User: What surface does this nanobody cover on its target, a DUF306 domain-containing protein from Deinococcus?

Target sequence: MRPLLTLLLVLCTAWTGGLAQSPGQVPAQPPAPPFTHPIEPGQVWTLNAVTAEGETFQTTLHLGPQPPQGTPATYRADRGVLLLDQQHGSLIALDLADAQDGGLALACAYVGPLDARVFEGVLAAAPLKDLPPLLEAALAVFEVASTPETRAEASAELRLGHCRLTLQPQVR

Starting nanobody: QVQLQESGGGLVQAGGSLRLSCVASGRTVSNDAMVWFRQAPGKERKFVAAIRRSTPLYAESVKGRFTISRDNAKNTVHLQMNSLKPEDTAVYYCHSRNRALNLDYWGKGTQVTVSS

Advisor: It covers a largely helical stretch of the target from Ala137 to Arg159, plus Trp15 in a loop and Val111 in a strand. This surface mixes hydrophobic side chains with glutamates. Numbering runs sequentially along each chain, without an antibody scheme. All structures and changes in binding here come from computation, not measurement.

User: Each candidate is compared with the parent, the best design so far. What does S54G do in CDR2, where Ser54 has no steady target contact?

Advisor: Predicted binding is about the same, so the parent stays. Gly54 makes no steady contact either. Elsewhere, binder Arg52 and Arg99 gain hydrogen bonds to the backbones of target Trp15 and His88, while binder Leu57 loses contact with Leu158.

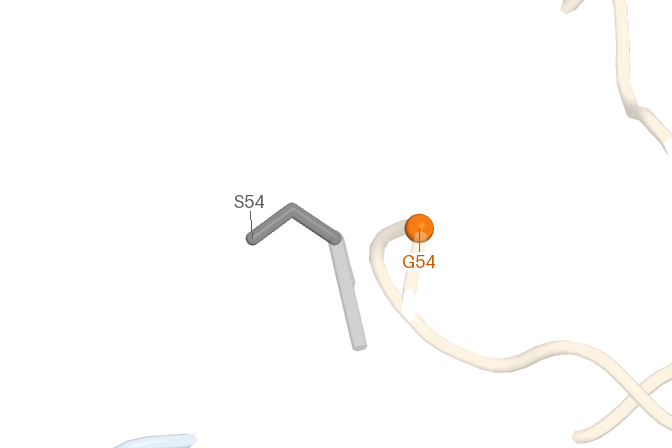
S54G is shown with no target residue close enough to draw; close-ups color old side chains gray, new ones orange and target residues blue. In every panel, a dashed line is a polar contact in that particular model; the description keeps to bonds found in a majority of the models.

User: What about R52Y, A59D and R99K? In CDR2, Arg52 touches target Trp15 and Ala59 touches Glu157. In CDR3, Arg99 lies against Val111 and forms a salt bridge with Glu143.

Advisor: Predicted binding is far weaker, with no reliable placement of the nanobody. Asp59 might repel Glu157, but the mutations cannot be judged separately.

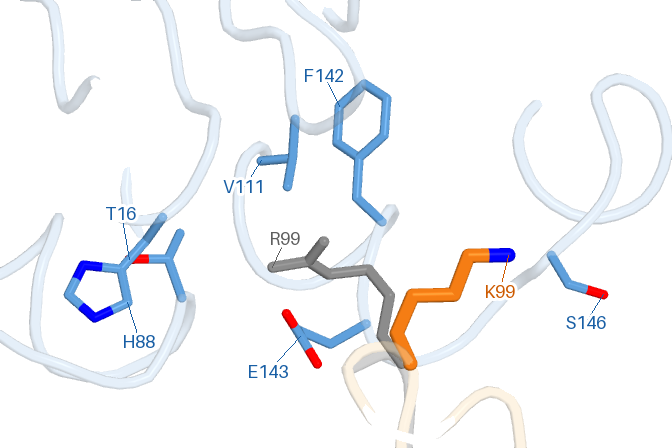
R99K is overlaid on the parent's pose near target Val111 and Glu143.

User: And T55F, R99Y and D104Y? Besides Arg99, these replace CDR2 Thr55, against target Trp15, and CDR3 Asp104, which grazes Ser146.

Advisor: This candidate has much weaker predicted binding and no dependable pose. Tyrosine cannot keep the salt bridge to Glu143, though the other new rings may also fit poorly.

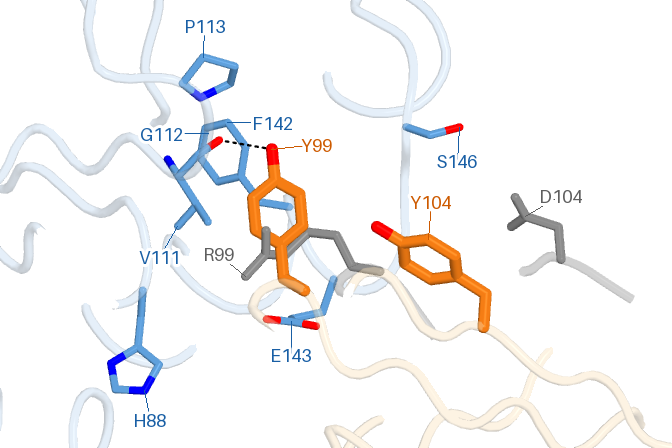
R99Y and D104Y appear with target Val111, Glu143 and Ser146.

User: Take V35N, I51L and R97G. CDR1 Val35 rests on target Val144, and CDR2 Ile51 brushes Trp15. CDR3 Arg97 touches Val144 and Ser146 and hydrogen-bonds to the backbone of Phe142 and Glu143.

Advisor: Binding is predicted to be far weaker, and the arrangement is uncertain. Polar asparagine and side-chain-free glycine could both leave Val144 poorly covered.

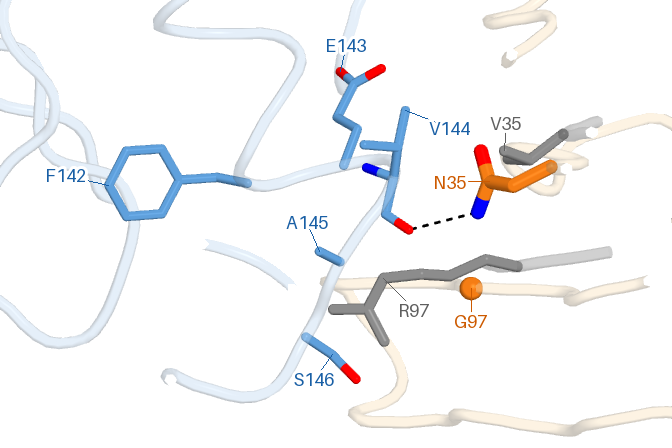
R97G and V35N are drawn beside target Phe142 through Ser146.

User: What does V35Y alone do to that contact with target Val144?

Advisor: It makes predicted binding much weaker, leaving no trustworthy pose. The space against Val144 is probably too tight for an aromatic ring.

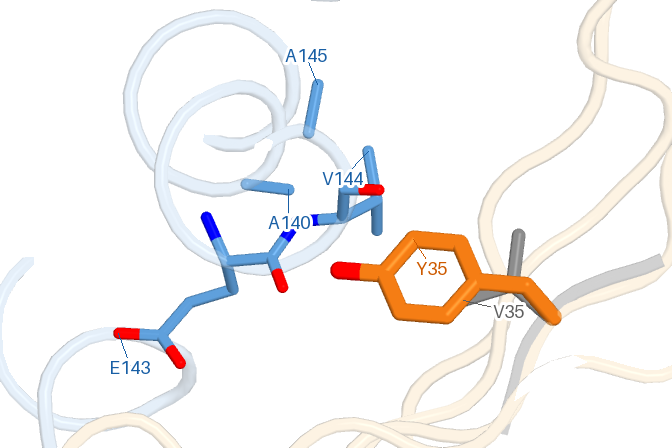
V35Y is superimposed on the parent's pose near target Glu143 and Val144.

User: How do T55S, R99Q and D104Y fare? The old residues meet target Trp15, Val111 with Glu143, and, faintly, Ser146, respectively.

Advisor: Predicted binding is far weaker, without a well-defined complex. Neutral glutamine gives up the charge pairing with Glu143, which may account for part of the loss.

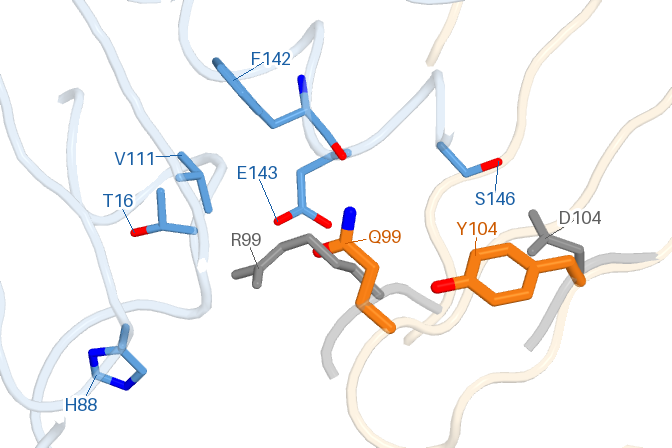
R99Q and D104Y are laid onto the parent's pose by target Val111, Glu143 and Ser146.

User: Consider A50P, I51V and R52G in CDR2. Ala50 grazes target Trp15 and Val144, Ile51 grazes Trp15, and Arg52 lies against it.

Advisor: Much weaker binding is predicted, and the nanobody's position is unresolved. Proline could distort the backbone, while glycine removes a side chain from Trp15.

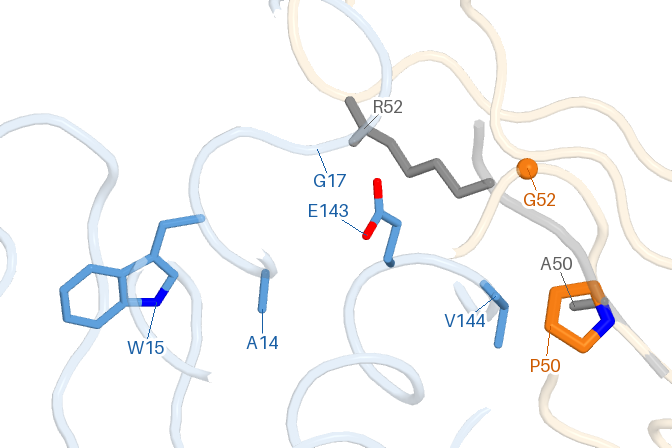
R52G and A50P are shown with target Trp15, Glu143 and Val144.

User: CDR2 Arg53 only skims target Gln25. What happens with R53T?

Advisor: Predicted binding becomes far weaker, with no credible pose. That faint contact does not explain the result.

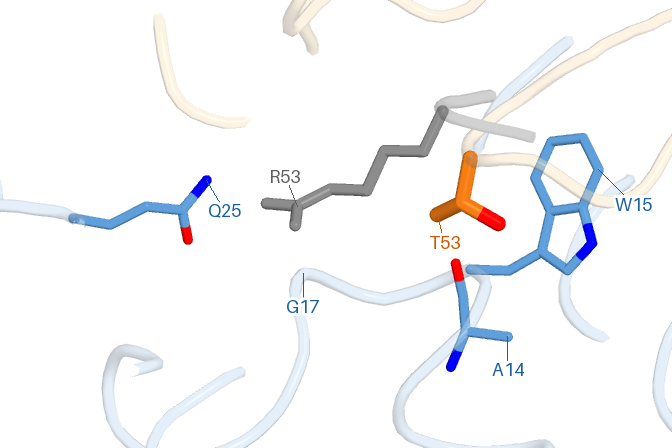
R53T is overlaid on the parent's pose near target Trp15 and Gln25.

User: And L57V? CDR2 Leu57 sits against target Trp15, Ala137 and Leu158.

Advisor: The prediction is much weaker binding and no settled pose. Valine is also hydrophobic, but it is shorter and branches nearer the backbone, so it may not reach across this patch.

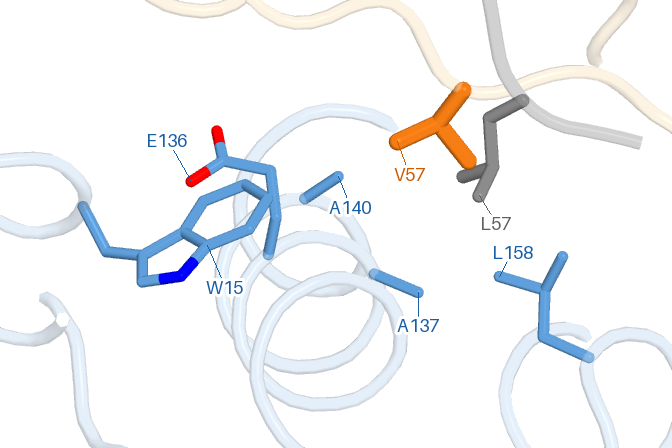
L57V appears with target Trp15, Ala137 and Leu158.

User: What about L57G, R97Y and R99M? That changes the same leucine and the arginines lying along target Phe142 to Ser146 and Val111.

Advisor: Together they give far weaker predicted binding and an unreliable pose. Glycine removes the hydrophobic side chain and methionine cannot form the salt bridge, so the tyrosine's own effect is unknown.

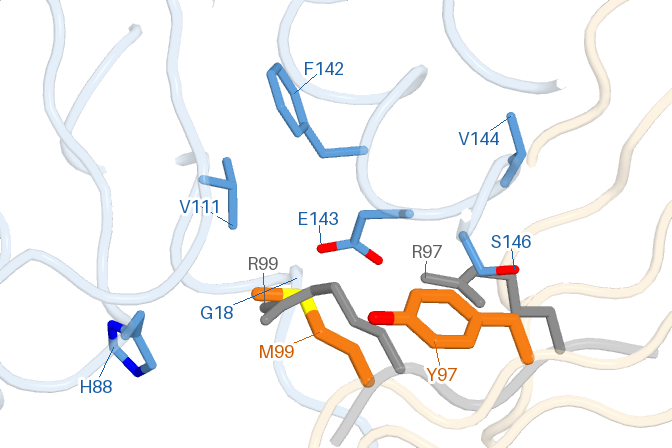
R97Y and R99M are drawn with target Val111, Glu143, Val144 and Ser146.

User: How about R53Q, L57F and R97L? Arg53 skims target Gln25, Leu57 touches Trp15, Ala137 and Leu158, and Arg97 covers Val144 and Ser146.

Advisor: Predicted binding is much weaker, with no clear docking arrangement. Phenylalanine may misfit the leucine's space, but any of the mutations could contribute.

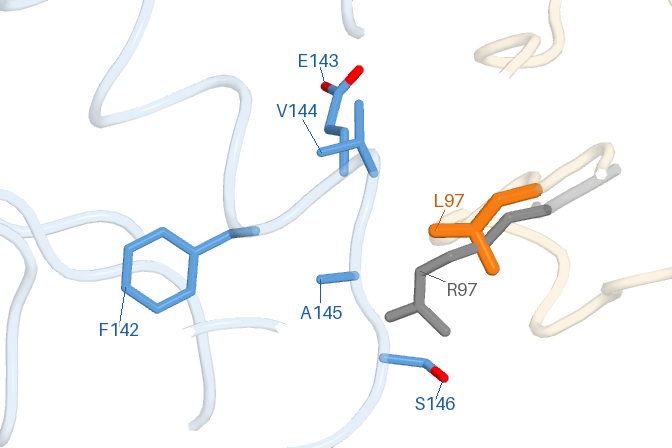
R97L is shown beside target Phe142 through Ser146.

User: What does V35F do where Val35 meets target Val144?

Advisor: Far weaker binding is predicted, again without a reliable pose. Phenylalanine behaves like tyrosine here, which suggests that bulk is the problem rather than the hydroxyl.

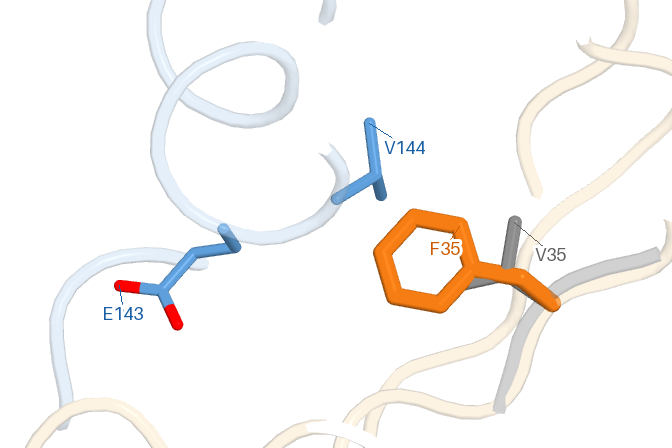
V35F is superimposed on the parent's pose by target Glu143 and Val144.

User: And R52K alone, where Arg52 lies against target Trp15?

Advisor: Predicted binding is stronger, and this candidate becomes the parent. Lys52 keeps the Trp15 contact, hydrogen-bonds to its backbone and forms a salt bridge with target Glu143. The charge is unchanged, so the gain probably comes from lysine's compact tip fitting where it can reach the glutamate.

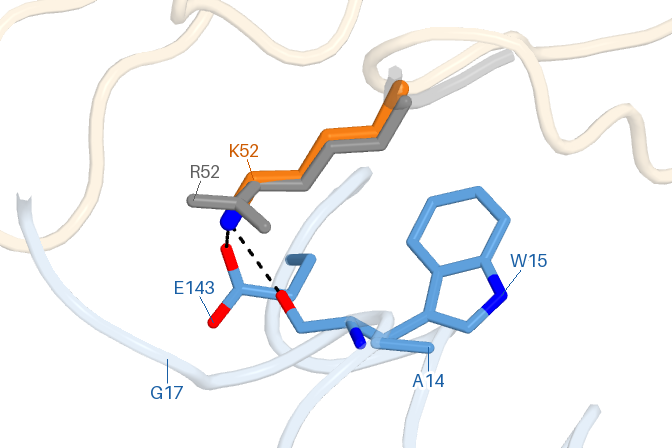
R52K appears with target Trp15 and Glu143.

User: In this parent, Ala59 only brushes target Glu157 and Leu158. What does A59N do?

Advisor: It makes predicted binding far weaker, so the parent stays. Asn59 touches Glu157 and hydrogen-bonds to it, but binder Phe47 loses contact with Ala154 and Glu157, and binder Arg97 with Ala145. The larger side chain may push the surfaces apart, costing more than the new bond supplies.

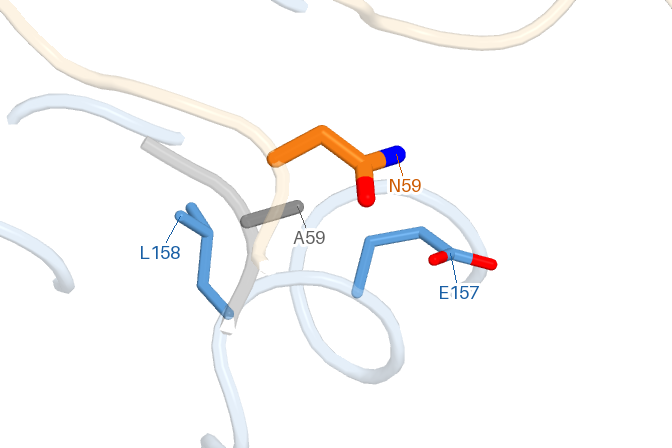
A59N is drawn beside target Glu157 and Leu158.

User: Consider T55K, R97Y and A100S. Thr55 touches target Trp15, Arg97 now touches Ala145 and Ser146, and CDR3 Ala100 has no steady contact.

Advisor: Stronger binding is predicted, making this the new parent. Lys55 keeps Trp15 and adds a salt bridge with target Glu136. Tyr97 lies along Glu143, Val144, Ala145 and Ser146, while Ser100 makes no steady contact.

Elsewhere, binder Ala33, Phe37 and Arg45 gain contacts with Val144, Thr150 and Glu153, respectively. Binder Phe47 leaves Val144, and Lys52 loses its backbone hydrogen bond to Trp15. The added charge pair and the ring's broad packing are both plausible causes, but neither is tested alone.

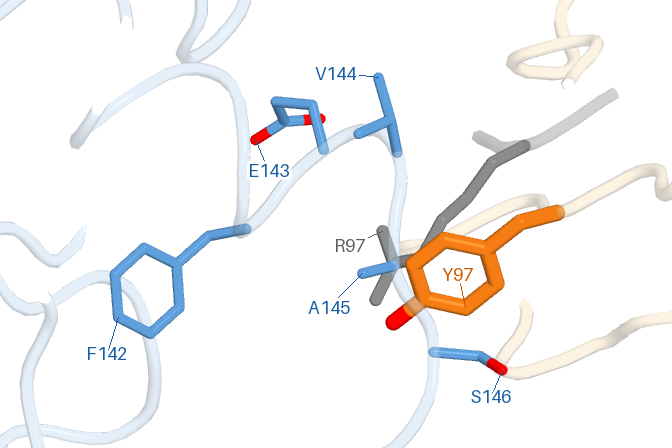
R97Y is shown with target Phe142 through Ser146.

User: What about A33Q, A50V and D104H? Ala33 in CDR1 and Ala50 both rest on target Val144 now, and Asp104 touches and hydrogen-bonds to Ser146.

Advisor: Predicted binding is much weaker, and the pose is uncertain. Larger residues may crowd Val144, and histidine may not reproduce the aspartate's hydrogen bond.

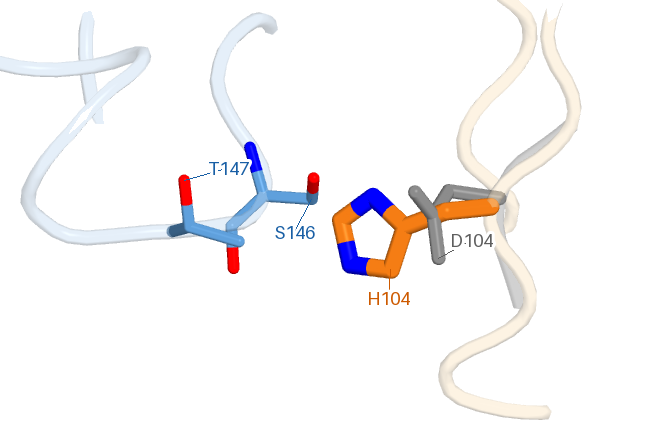
D104H is laid onto the parent's pose near target Ser146 and Thr147.

User: And V35L, A50S and R99L? Val35 and Ala50 contact target Val144, while Arg99 contacts Val111 and pairs with Glu143.

Advisor: This combination yields far weaker predicted binding, with no dependable placement. It alters the close fit around Val144 and removes a positive charge beside Glu143; either could matter.

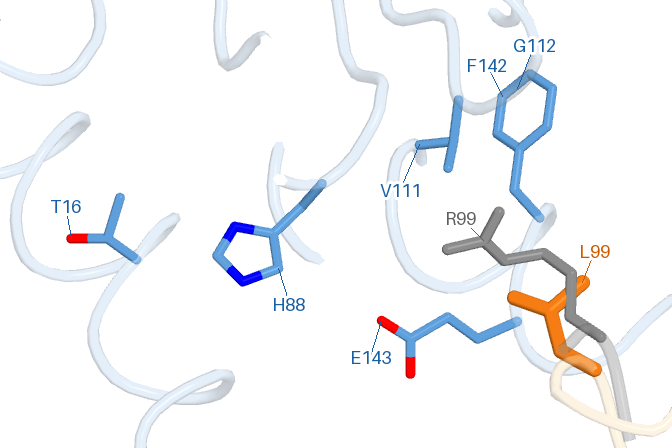
R99L appears with target Val111 and Glu143.

User: What does R99Y do alone to those contacts with target Val111 and Glu143?

Advisor: Predicted binding is weaker, so the parent stays. Tyr99 keeps Val111 and hydrogen-bonds to the backbone of target Gly112, and binder Lys52 gains packing against Glu143. The salt bridge from position 99 is gone, however, and these additions apparently do not make up for it.

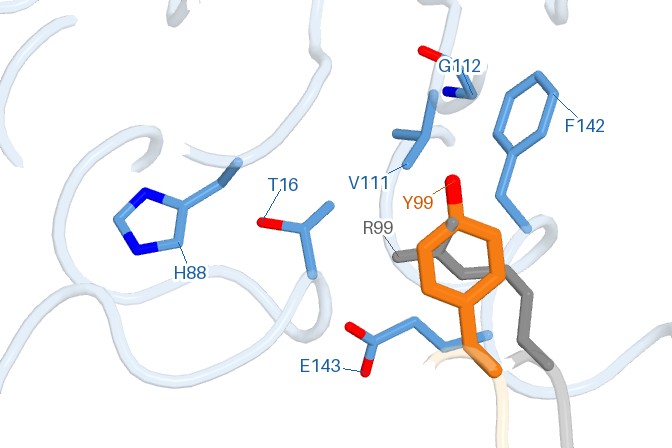
R99Y is drawn with target Val111, Gly112 and Glu143.

User: Which design is best overall?

Advisor: The one carrying R52K, T55K, R97Y and A100S. Its predicted binding is far stronger than the starting design's, and its interface is modelled with confidence.

Final sequence: QVQLQESGGGLVQAGGSLRLSCVASGRTVSNDAMVWFRQAPGKERKFVAAIKRSKPLYAESVKGRFTISRDNAKNTVHLQMNSLKPEDTAVYYCHSYNRSLNLDYWGKGTQVTVSS

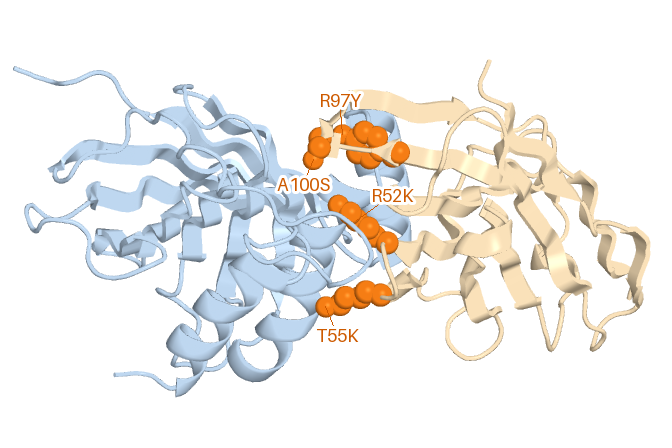
The whole final complex shows the target in pale blue, the binder in pale orange and the side chains that differ from the start as orange spheres.

User: What does this target want from a binder?

Advisor: The predictions favor positive side chains that reach its glutamates: Lys52 and Arg99 at target Glu143, Lys55 at Glu136 and framework Arg45 at Glu153. Both lysines also lie against Trp15. Shape seems to matter alongside charge, since lysine outperforms arginine at 52.

They also favor a close hydrophobic fit. Small Ala33, Val35 and Ala50 gather around target Val144, Leu57 covers Ala137 and Leu158, and framework Phe47 meets Ala154, Glu157 and Leu158. Tyr97 spans Glu143 to Ser146, though its support comes only from a combined change. Asp104 hydrogen-bonds to Ser146, and binder Glu60 makes a backbone hydrogen bond with Glu157.

The predictions argue against aromatic rings at 35, shortening Leu57, enlarging Ala59 to asparagine, trading Arg99's charge for tyrosine, and replacing Arg53 with threonine, even though that arginine makes little contact.